# Substitutions in an antibody against a Halodesulfovibrio regulator

The target is a fatty acid metabolism regulator protein from Halodesulfovibrio, or possibly one domain of it.

Target sequence: MHKVANQTGIAKGTLYLYFKNKNELLLSVAGHCFEPLSRNIRKVFASDINPLDKLEKYIHLSFTHIEQNKAVYYELQLTFITLIEKDINDKTSTYWEMINIFARTFEDGISKKLLRPMDANRTAIFFIDSIDGAMTRRIVSTVGNSAEDDAHELLNIYLHGLAL

Starting antibody Fv: VH: EVQLVQSGAEVKKPGASVKVSCKASGYTFTSASIHWVRQAPGQGLEWIGYINPLLGTTTYRRKFQGRVTMTADTSTSTVYMELSSLRSEDTAVYYCARLPLGRFGFDYWGQGTLVTVSS VL: DVQVTQSPSSLSASVGDRVTITCRSSQSPSSSDFISDLSWYLHKPGKAPQLLIYEVSNRASGVPDRFSGSGSGTDFTLTISSLQPEDFATYYCQQDLLYPFTFGQGTKVEIK

The site is mostly helical, spanning target residues Arg39 to Thr64, with a loop at Ser47 to Asn50, and Glu148 to Leu159. Numbering is sequential along each chain. Every structure and binding effect here is computed, not measured.

Each mutant is built on and compared with the parent sequence, the best design so far, which changes only when a mutant beats it.

## Heavy T57S and L101H

Heavy Thr57 touches target Asn50 and hydrogen-bonds to Asp53, while heavy Leu101 rests against target Glu56 and His60. Do these substitutions help or hurt?

Result: They hurt predicted binding badly. No reliable pose emerges to show which is responsible.

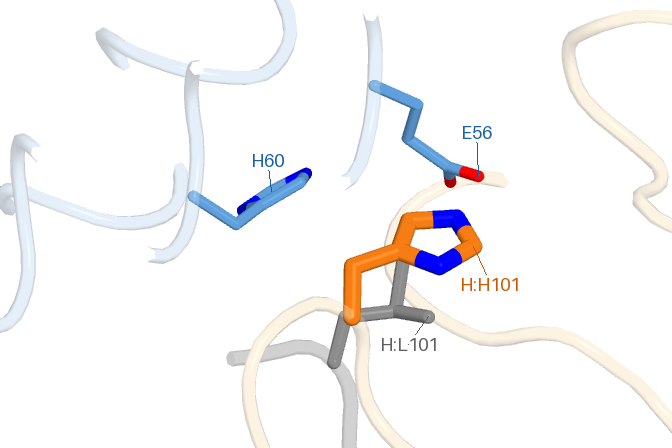
Heavy L101H, with the old side chain gray, the new one orange, and target Glu56 and His60 blue. In every panel, a dashed line is a polar contact in that particular model; a bond that most other predictions lack is treated as absent in the text.

## Heavy R103L and light S31Q

Heavy Arg103 grazes target Thr64 and Gln68, and light Ser31 has no steady contact. Would this pair leave the antibody worse at binding the target, or better?

Result: Far worse, in the prediction. The pose is uncertain, and such faint original contacts don't explain the loss.

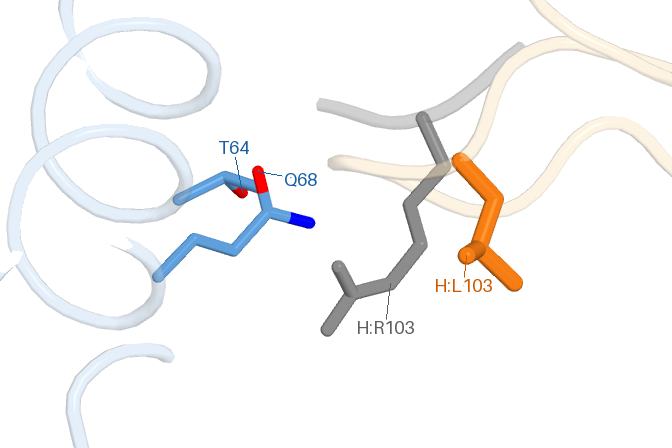
Heavy R103L overlaid on the parent pose, near target Thr64 and Gln68.

## Heavy L54R and L101H

Heavy Leu54 brushes target Glu56, His60, His152 and Leu155, and heavy Leu101 leans on the first two. Is binding preserved?

Result: No, predicted binding falls sharply, with no dependable structure to say why.

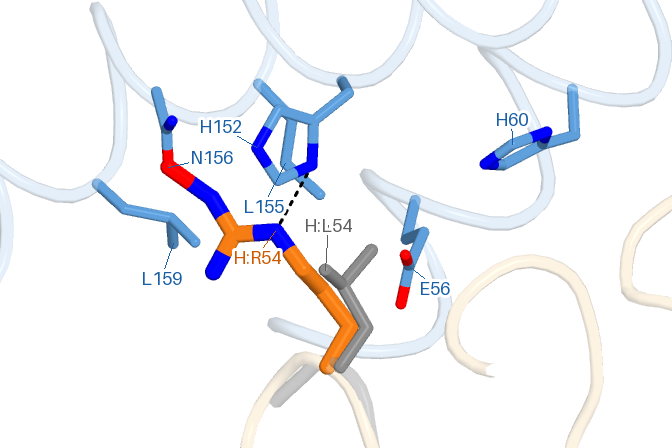
Heavy L54R near target Glu56, His60, His152 and Leu155.

## Heavy T57A and R103Y

Heavy Thr57 hydrogen-bonds to target Asp53, and heavy Arg103 skims target Thr64 and Gln68. Would swapping in alanine and tyrosine be an upgrade?

Result: No, a large predicted downgrade, with no settled pose. Losing the threonine hydroxyl may contribute, though neither substitution is tested alone.

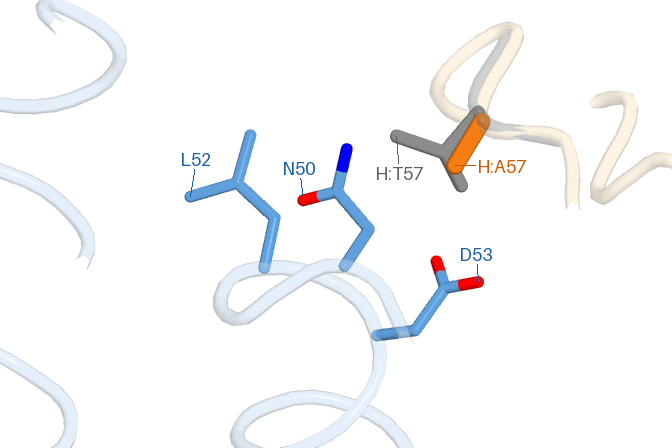
Heavy T57A overlaid on the parent pose, near target Asn50, Leu52 and Asp53.

## Heavy S33D and L55N

Heavy Ser33 has no steady partner, while heavy Leu55 lies against target Leu52, Asp53 and Glu56. Does this pair compromise binding?

Result: Yes, predicted binding is severely compromised, and the pose is unresolved. Polar asparagine may be a poor neighbor for target Leu52.

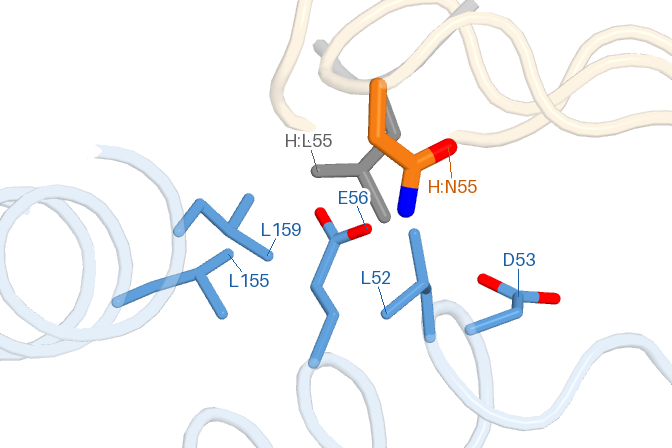
Heavy L55N near target Leu52, Asp53 and Glu56.

## Heavy T28L and G102Q

Heavy Thr28 makes no lasting contact, and the backbone of heavy Gly102 hydrogen-bonds to target Thr64. Which binds more tightly, mutant or parent?

Result: The parent sequence, by a wide predicted margin. The mutant cannot be placed reliably, perhaps because the loop needs glycine's small size or flexibility.

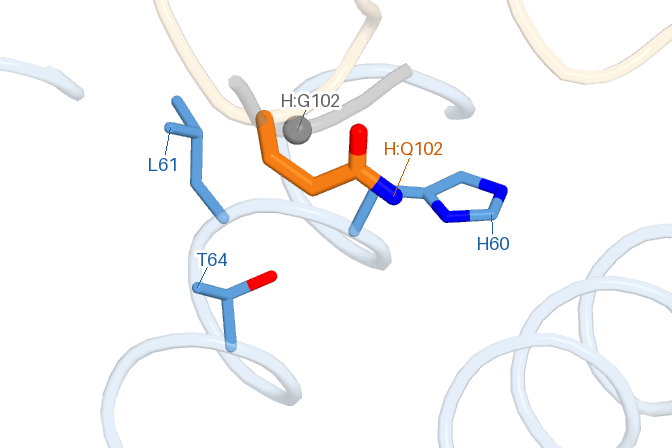
Heavy G102Q near target His60, Leu61 and Thr64.

## Heavy Y50R and L54Q

Heavy Tyr50 hydrogen-bonds to target Asp53, while heavy Leu54 only brushes its target neighbors, including His152 and Leu155. Do these substitutions help or hurt?

Result: They hurt predicted binding. Heavy Arg50 forms a salt bridge with target Asp53, and heavy Gln54 touches target Leu155 and hydrogen-bonds to the His152 backbone. But the pose shifts: heavy Leu55, heavy Leu101 and light Tyr99 stop packing against target Asp53, His60 and Ser47, respectively. Those losses may outweigh the gains.

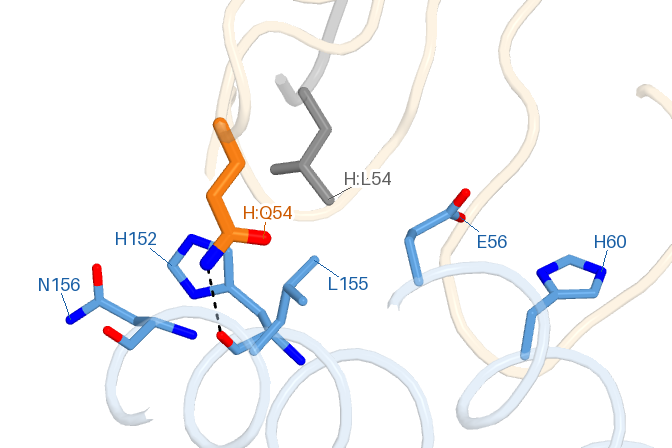
Heavy L54Q near target Glu56, His152 and Leu155.

## Heavy L55K and light L98T

Heavy Leu55 contacts target Leu52, Asp53 and Glu56, and light Leu98 lies against target Lys43. With these leucines replaced, would the antibody be a worse binder or a better one?

Result: Much worse, as modelled, with no trustworthy pose. Despite the nearby acids, heavy position 55 may need a nonpolar surface more than a positive charge, though the light substitution could also be responsible.

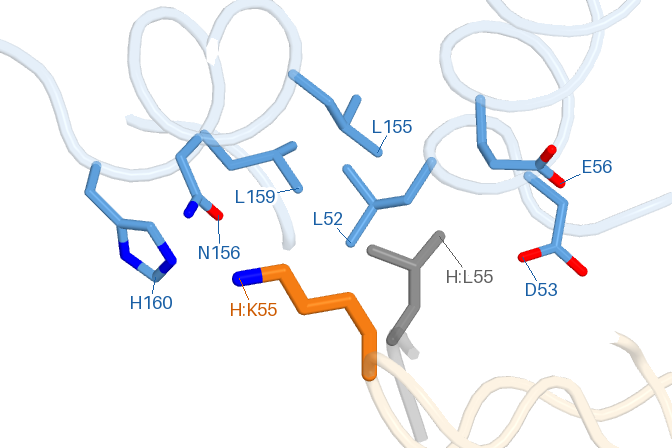
Heavy L55K overlaid on the parent pose, near target Leu52, Asp53 and Glu56.

## Light L98Y and Y99D

Light Leu98 touches target Lys43. Light Tyr99 sits against target Ser47, Ile49 and Lys57, hydrogen-bonding to Lys57 and, through its backbone, to Ser47. Is binding preserved?

Result: No, it is predicted to drop steeply, and no clear pose forms. Aspartate probably cannot replace the ring's broad packing, though the added bulk next door may matter too.

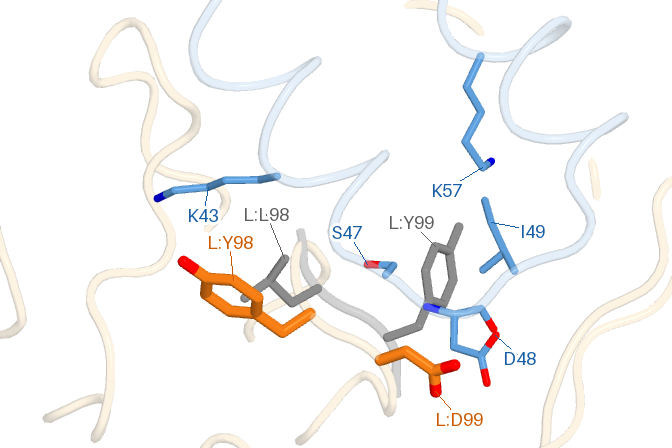
Light L98Y and Y99D overlaid on the parent pose, near target Lys43, Ser47, Ile49 and Lys57.

## Heavy L101H and light P100R

Heavy Leu101 rests on target Glu56 and His60, while light Pro100 has no steady contact. Would swapping in histidine and arginine be an upgrade?

Result: Yes, a predicted upgrade, and both join the parent sequence. Heavy His101 keeps leucine's contacts and adds a hydrogen bond to target Glu56, while light Arg100 forms a salt bridge with target Asp48. Nearby, light Tyr99 trades target Ser47 for Lys43 and Val44.

Both new side chains plausibly suit their acidic partners. Heavy L101H also appears in two losing pairs, so its context seems to matter.

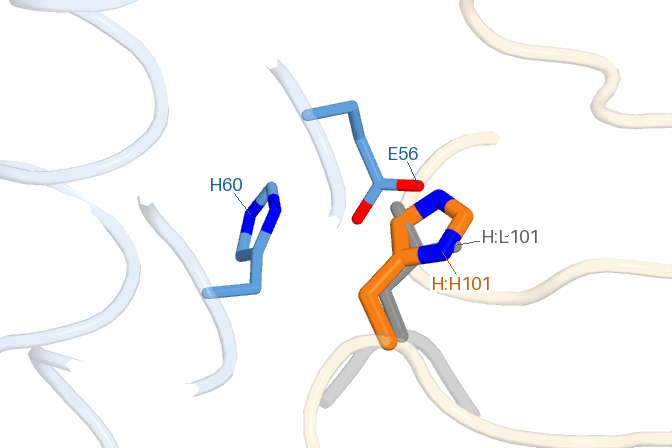
Heavy L101H beside target Glu56 and His60.

## Heavy H101S and light L98D

Heavy His101 engages target Glu56 and His60, and light Leu98 now covers target Lys43, Ala46 and Ser47. Does this pair compromise binding?

Result: Yes, heavily, in the prediction. The serine still touches target His60 and hydrogen-bonds to Glu56, but no longer packs against the latter. The aspartate keeps only target Ser47. Lost packing seems to outweigh a new salt bridge from light Asp37 to target Lys43.

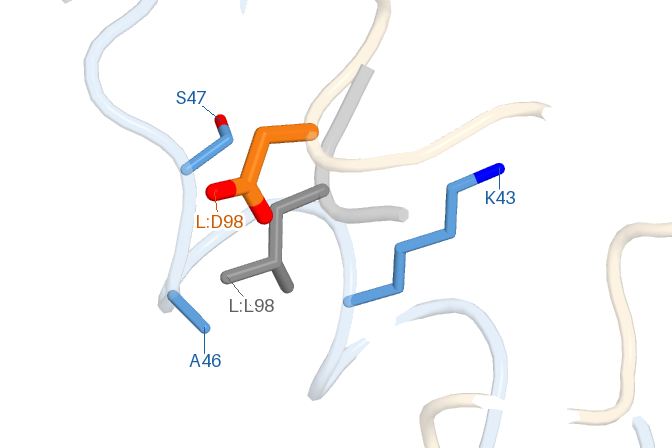
Light L98D near target Lys43, Ala46 and Ser47.

## Light I35V and D37I

Light Ile35 presses against target Arg42 and Lys43, and light Asp37 just reaches that lysine. Which binds more tightly, mutant or parent?

Result: The parent sequence is predicted to, by far. The mutant's pose is uncertain, but trimming a side chain and removing an acid could both be costly beside this basic patch.

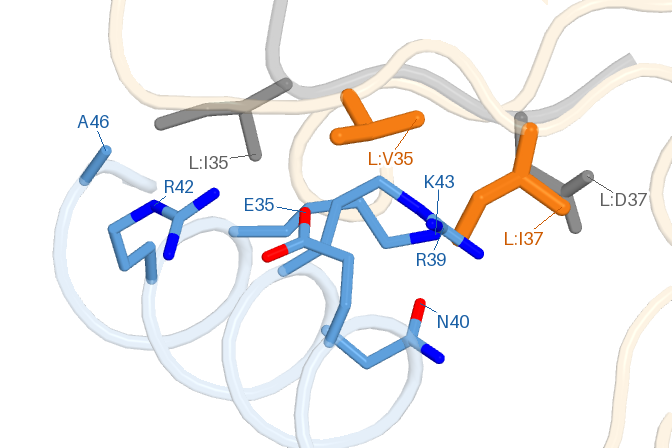
Light I35V and D37I overlaid on the parent pose, near target Arg42 and Lys43.

## Light F34G and Y99L

Light Phe34 has no steady contact in this parent, while light Tyr99 nestles among target Lys43, Val44, Ile49 and Lys57. Do these substitutions help or hurt?

Result: They hurt modelled binding. Light Leu99 keeps target Val44, Ile49 and Lys57 and exchanges Lys43 for Ser47, while light Gly34 has no steady partner. A ring may fill position 99 better, or glycine may loosen its own loop.

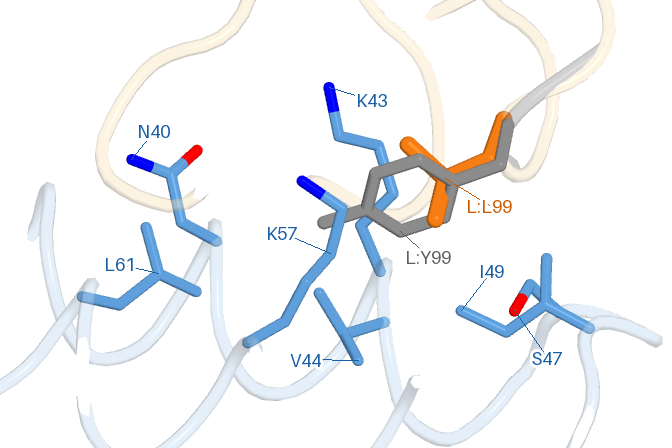
Light Y99L among target Lys43, Val44, Ile49 and Lys57.

## Heavy S31Y and Y50L

Heavy Ser31 grazes target Glu148, and heavy Tyr50 hydrogen-bonds to target Asp53. Would this mutant be worse at holding the target, or better?

Result: Far worse, by prediction, with no reliable pose. Leucine cannot supply that hydrogen bond, and the new tyrosine may crowd the site's edge.

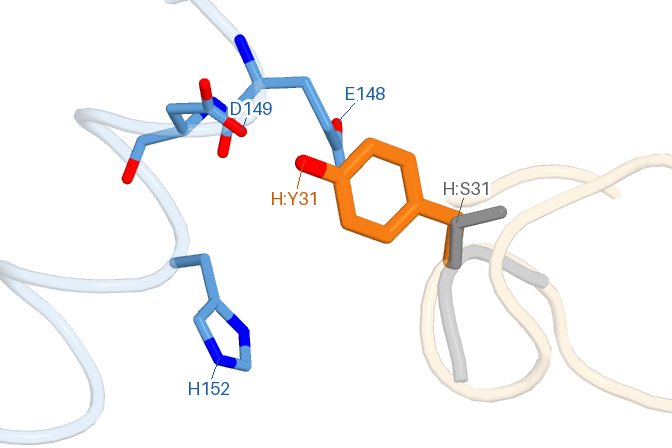
Heavy S31Y overlaid on the parent pose, near target Glu148, Asp149 and His152.

## Heavy T57R and light R100N

Heavy Thr57 contacts target Asn50 and Asp53, and light Arg100 pairs with target Asp48. Is binding preserved?

Result: No, predicted binding is greatly reduced and the pose is unresolved. Asparagine cannot keep the salt bridge, and arginine may be too large for threonine's spot.

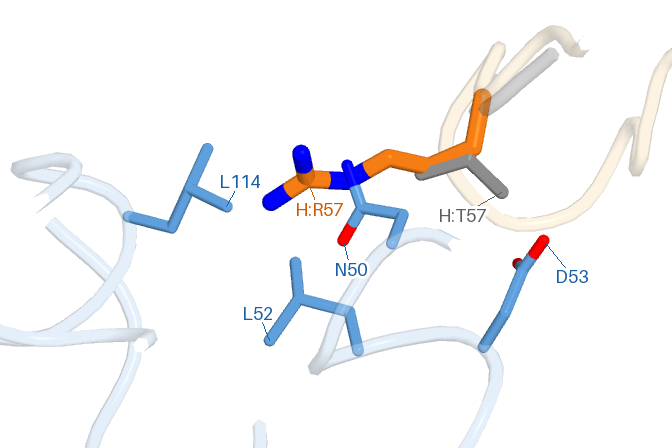
Heavy T57R overlaid on the parent pose, near target Asn50, Leu52 and Asp53.

## Heavy N52R and F104G

Heavy Asn52 hydrogen-bonds to target Asp53 and Glu56, while heavy Phe104 leans on target Asn40 and Leu61. Would swapping in arginine and glycine be an upgrade?

Result: No, a major computed downgrade, without a dependable pose. Arginine may overshoot asparagine's partners, and glycine leaves nothing in place of the ring.

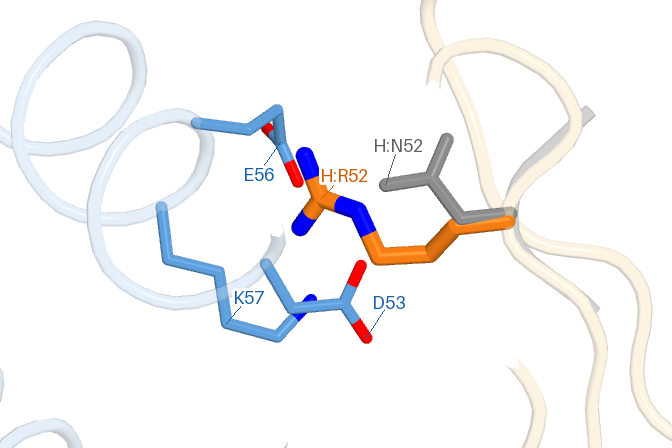
Heavy N52R overlaid on the parent pose, near target Asp53, Glu56 and Lys57.

## Heavy S33D and L54R

Heavy Ser33 still lacks a steady partner, and heavy Leu54 now rests on target Leu155. Does this pair compromise binding?

Result: It doesn't; it strengthens predicted binding, and both substitutions are kept. Heavy Asp33 forms a salt bridge with target Lys57, although it sits near the like-charged Asp53. Heavy Arg54 pairs with target Glu56, lies along His152, Leu155 and Leu159, and hydrogen-bonds to the His152 backbone. Arginine's long stem and charged tip seem suited to this mixed surface.

Light Asp37 also gains a salt bridge with target Lys43, while heavy Thr57 and His101 lose their hydrogen bonds to the target. Both substitutions appear earlier in losing mutants, so their value probably depends on their partners or the updated parent.

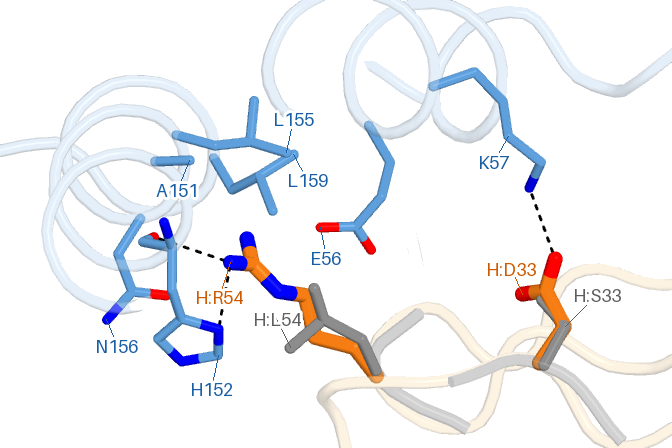
Heavy L54R and S33D near target Glu56, Lys57, His152, Leu155 and Leu159.

## What this target wants

The best design carries heavy S33D, L54R and L101H plus light P100R. It is predicted to bind far better than the start, with a confidently modelled interface.

Final sequence: VH: EVQLVQSGAEVKKPGASVKVSCKASGYTFTSADIHWVRQAPGQGLEWIGYINPRLGTTTYRRKFQGRVTMTADTSTSTVYMELSSLRSEDTAVYYCARLPHGRFGFDYWGQGTLVTVSS VL: DVQVTQSPSSLSASVGDRVTITCRSSQSPSSSDFISDLSWYLHKPGKAPQLLIYEVSNRASGVPDRFSGSGSGTDFTLTISSLQPEDFATYYCQQDLLYRFTFGQGTKVEIK

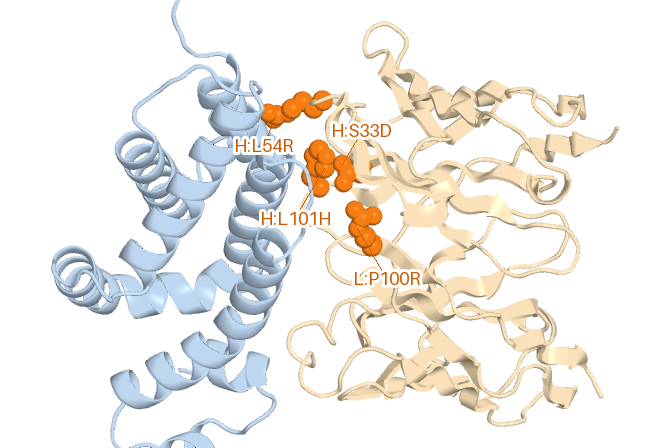
The final complex, with the target pale blue, the binder pale orange and the substituted side chains as orange spheres.

The predictions favor complementary charges: heavy Asp33 facing target Lys57, heavy Arg54 facing target Glu56, light Arg100 facing target Asp48, and light Asp33, Asp37 and Asp96 facing the target's Arg42 and Lys43 patch. At target Asp53, they favor neutral hydrogen-bond donors, heavy Tyr50 and Asn52.

They also favor keeping the packing intact. That means leucines at heavy 55 and light 98, aromatic rings at heavy 104 and light 99, heavy His101 against target Glu56 and His60, and compact heavy Thr57 against target Asn50.

Because substitutions come in pairs, these preferences are inferences. They suggest avoiding polar replacements for those leucines, loss of those rings, bulk at heavy Gly102, and salt bridges that come at the expense of packing.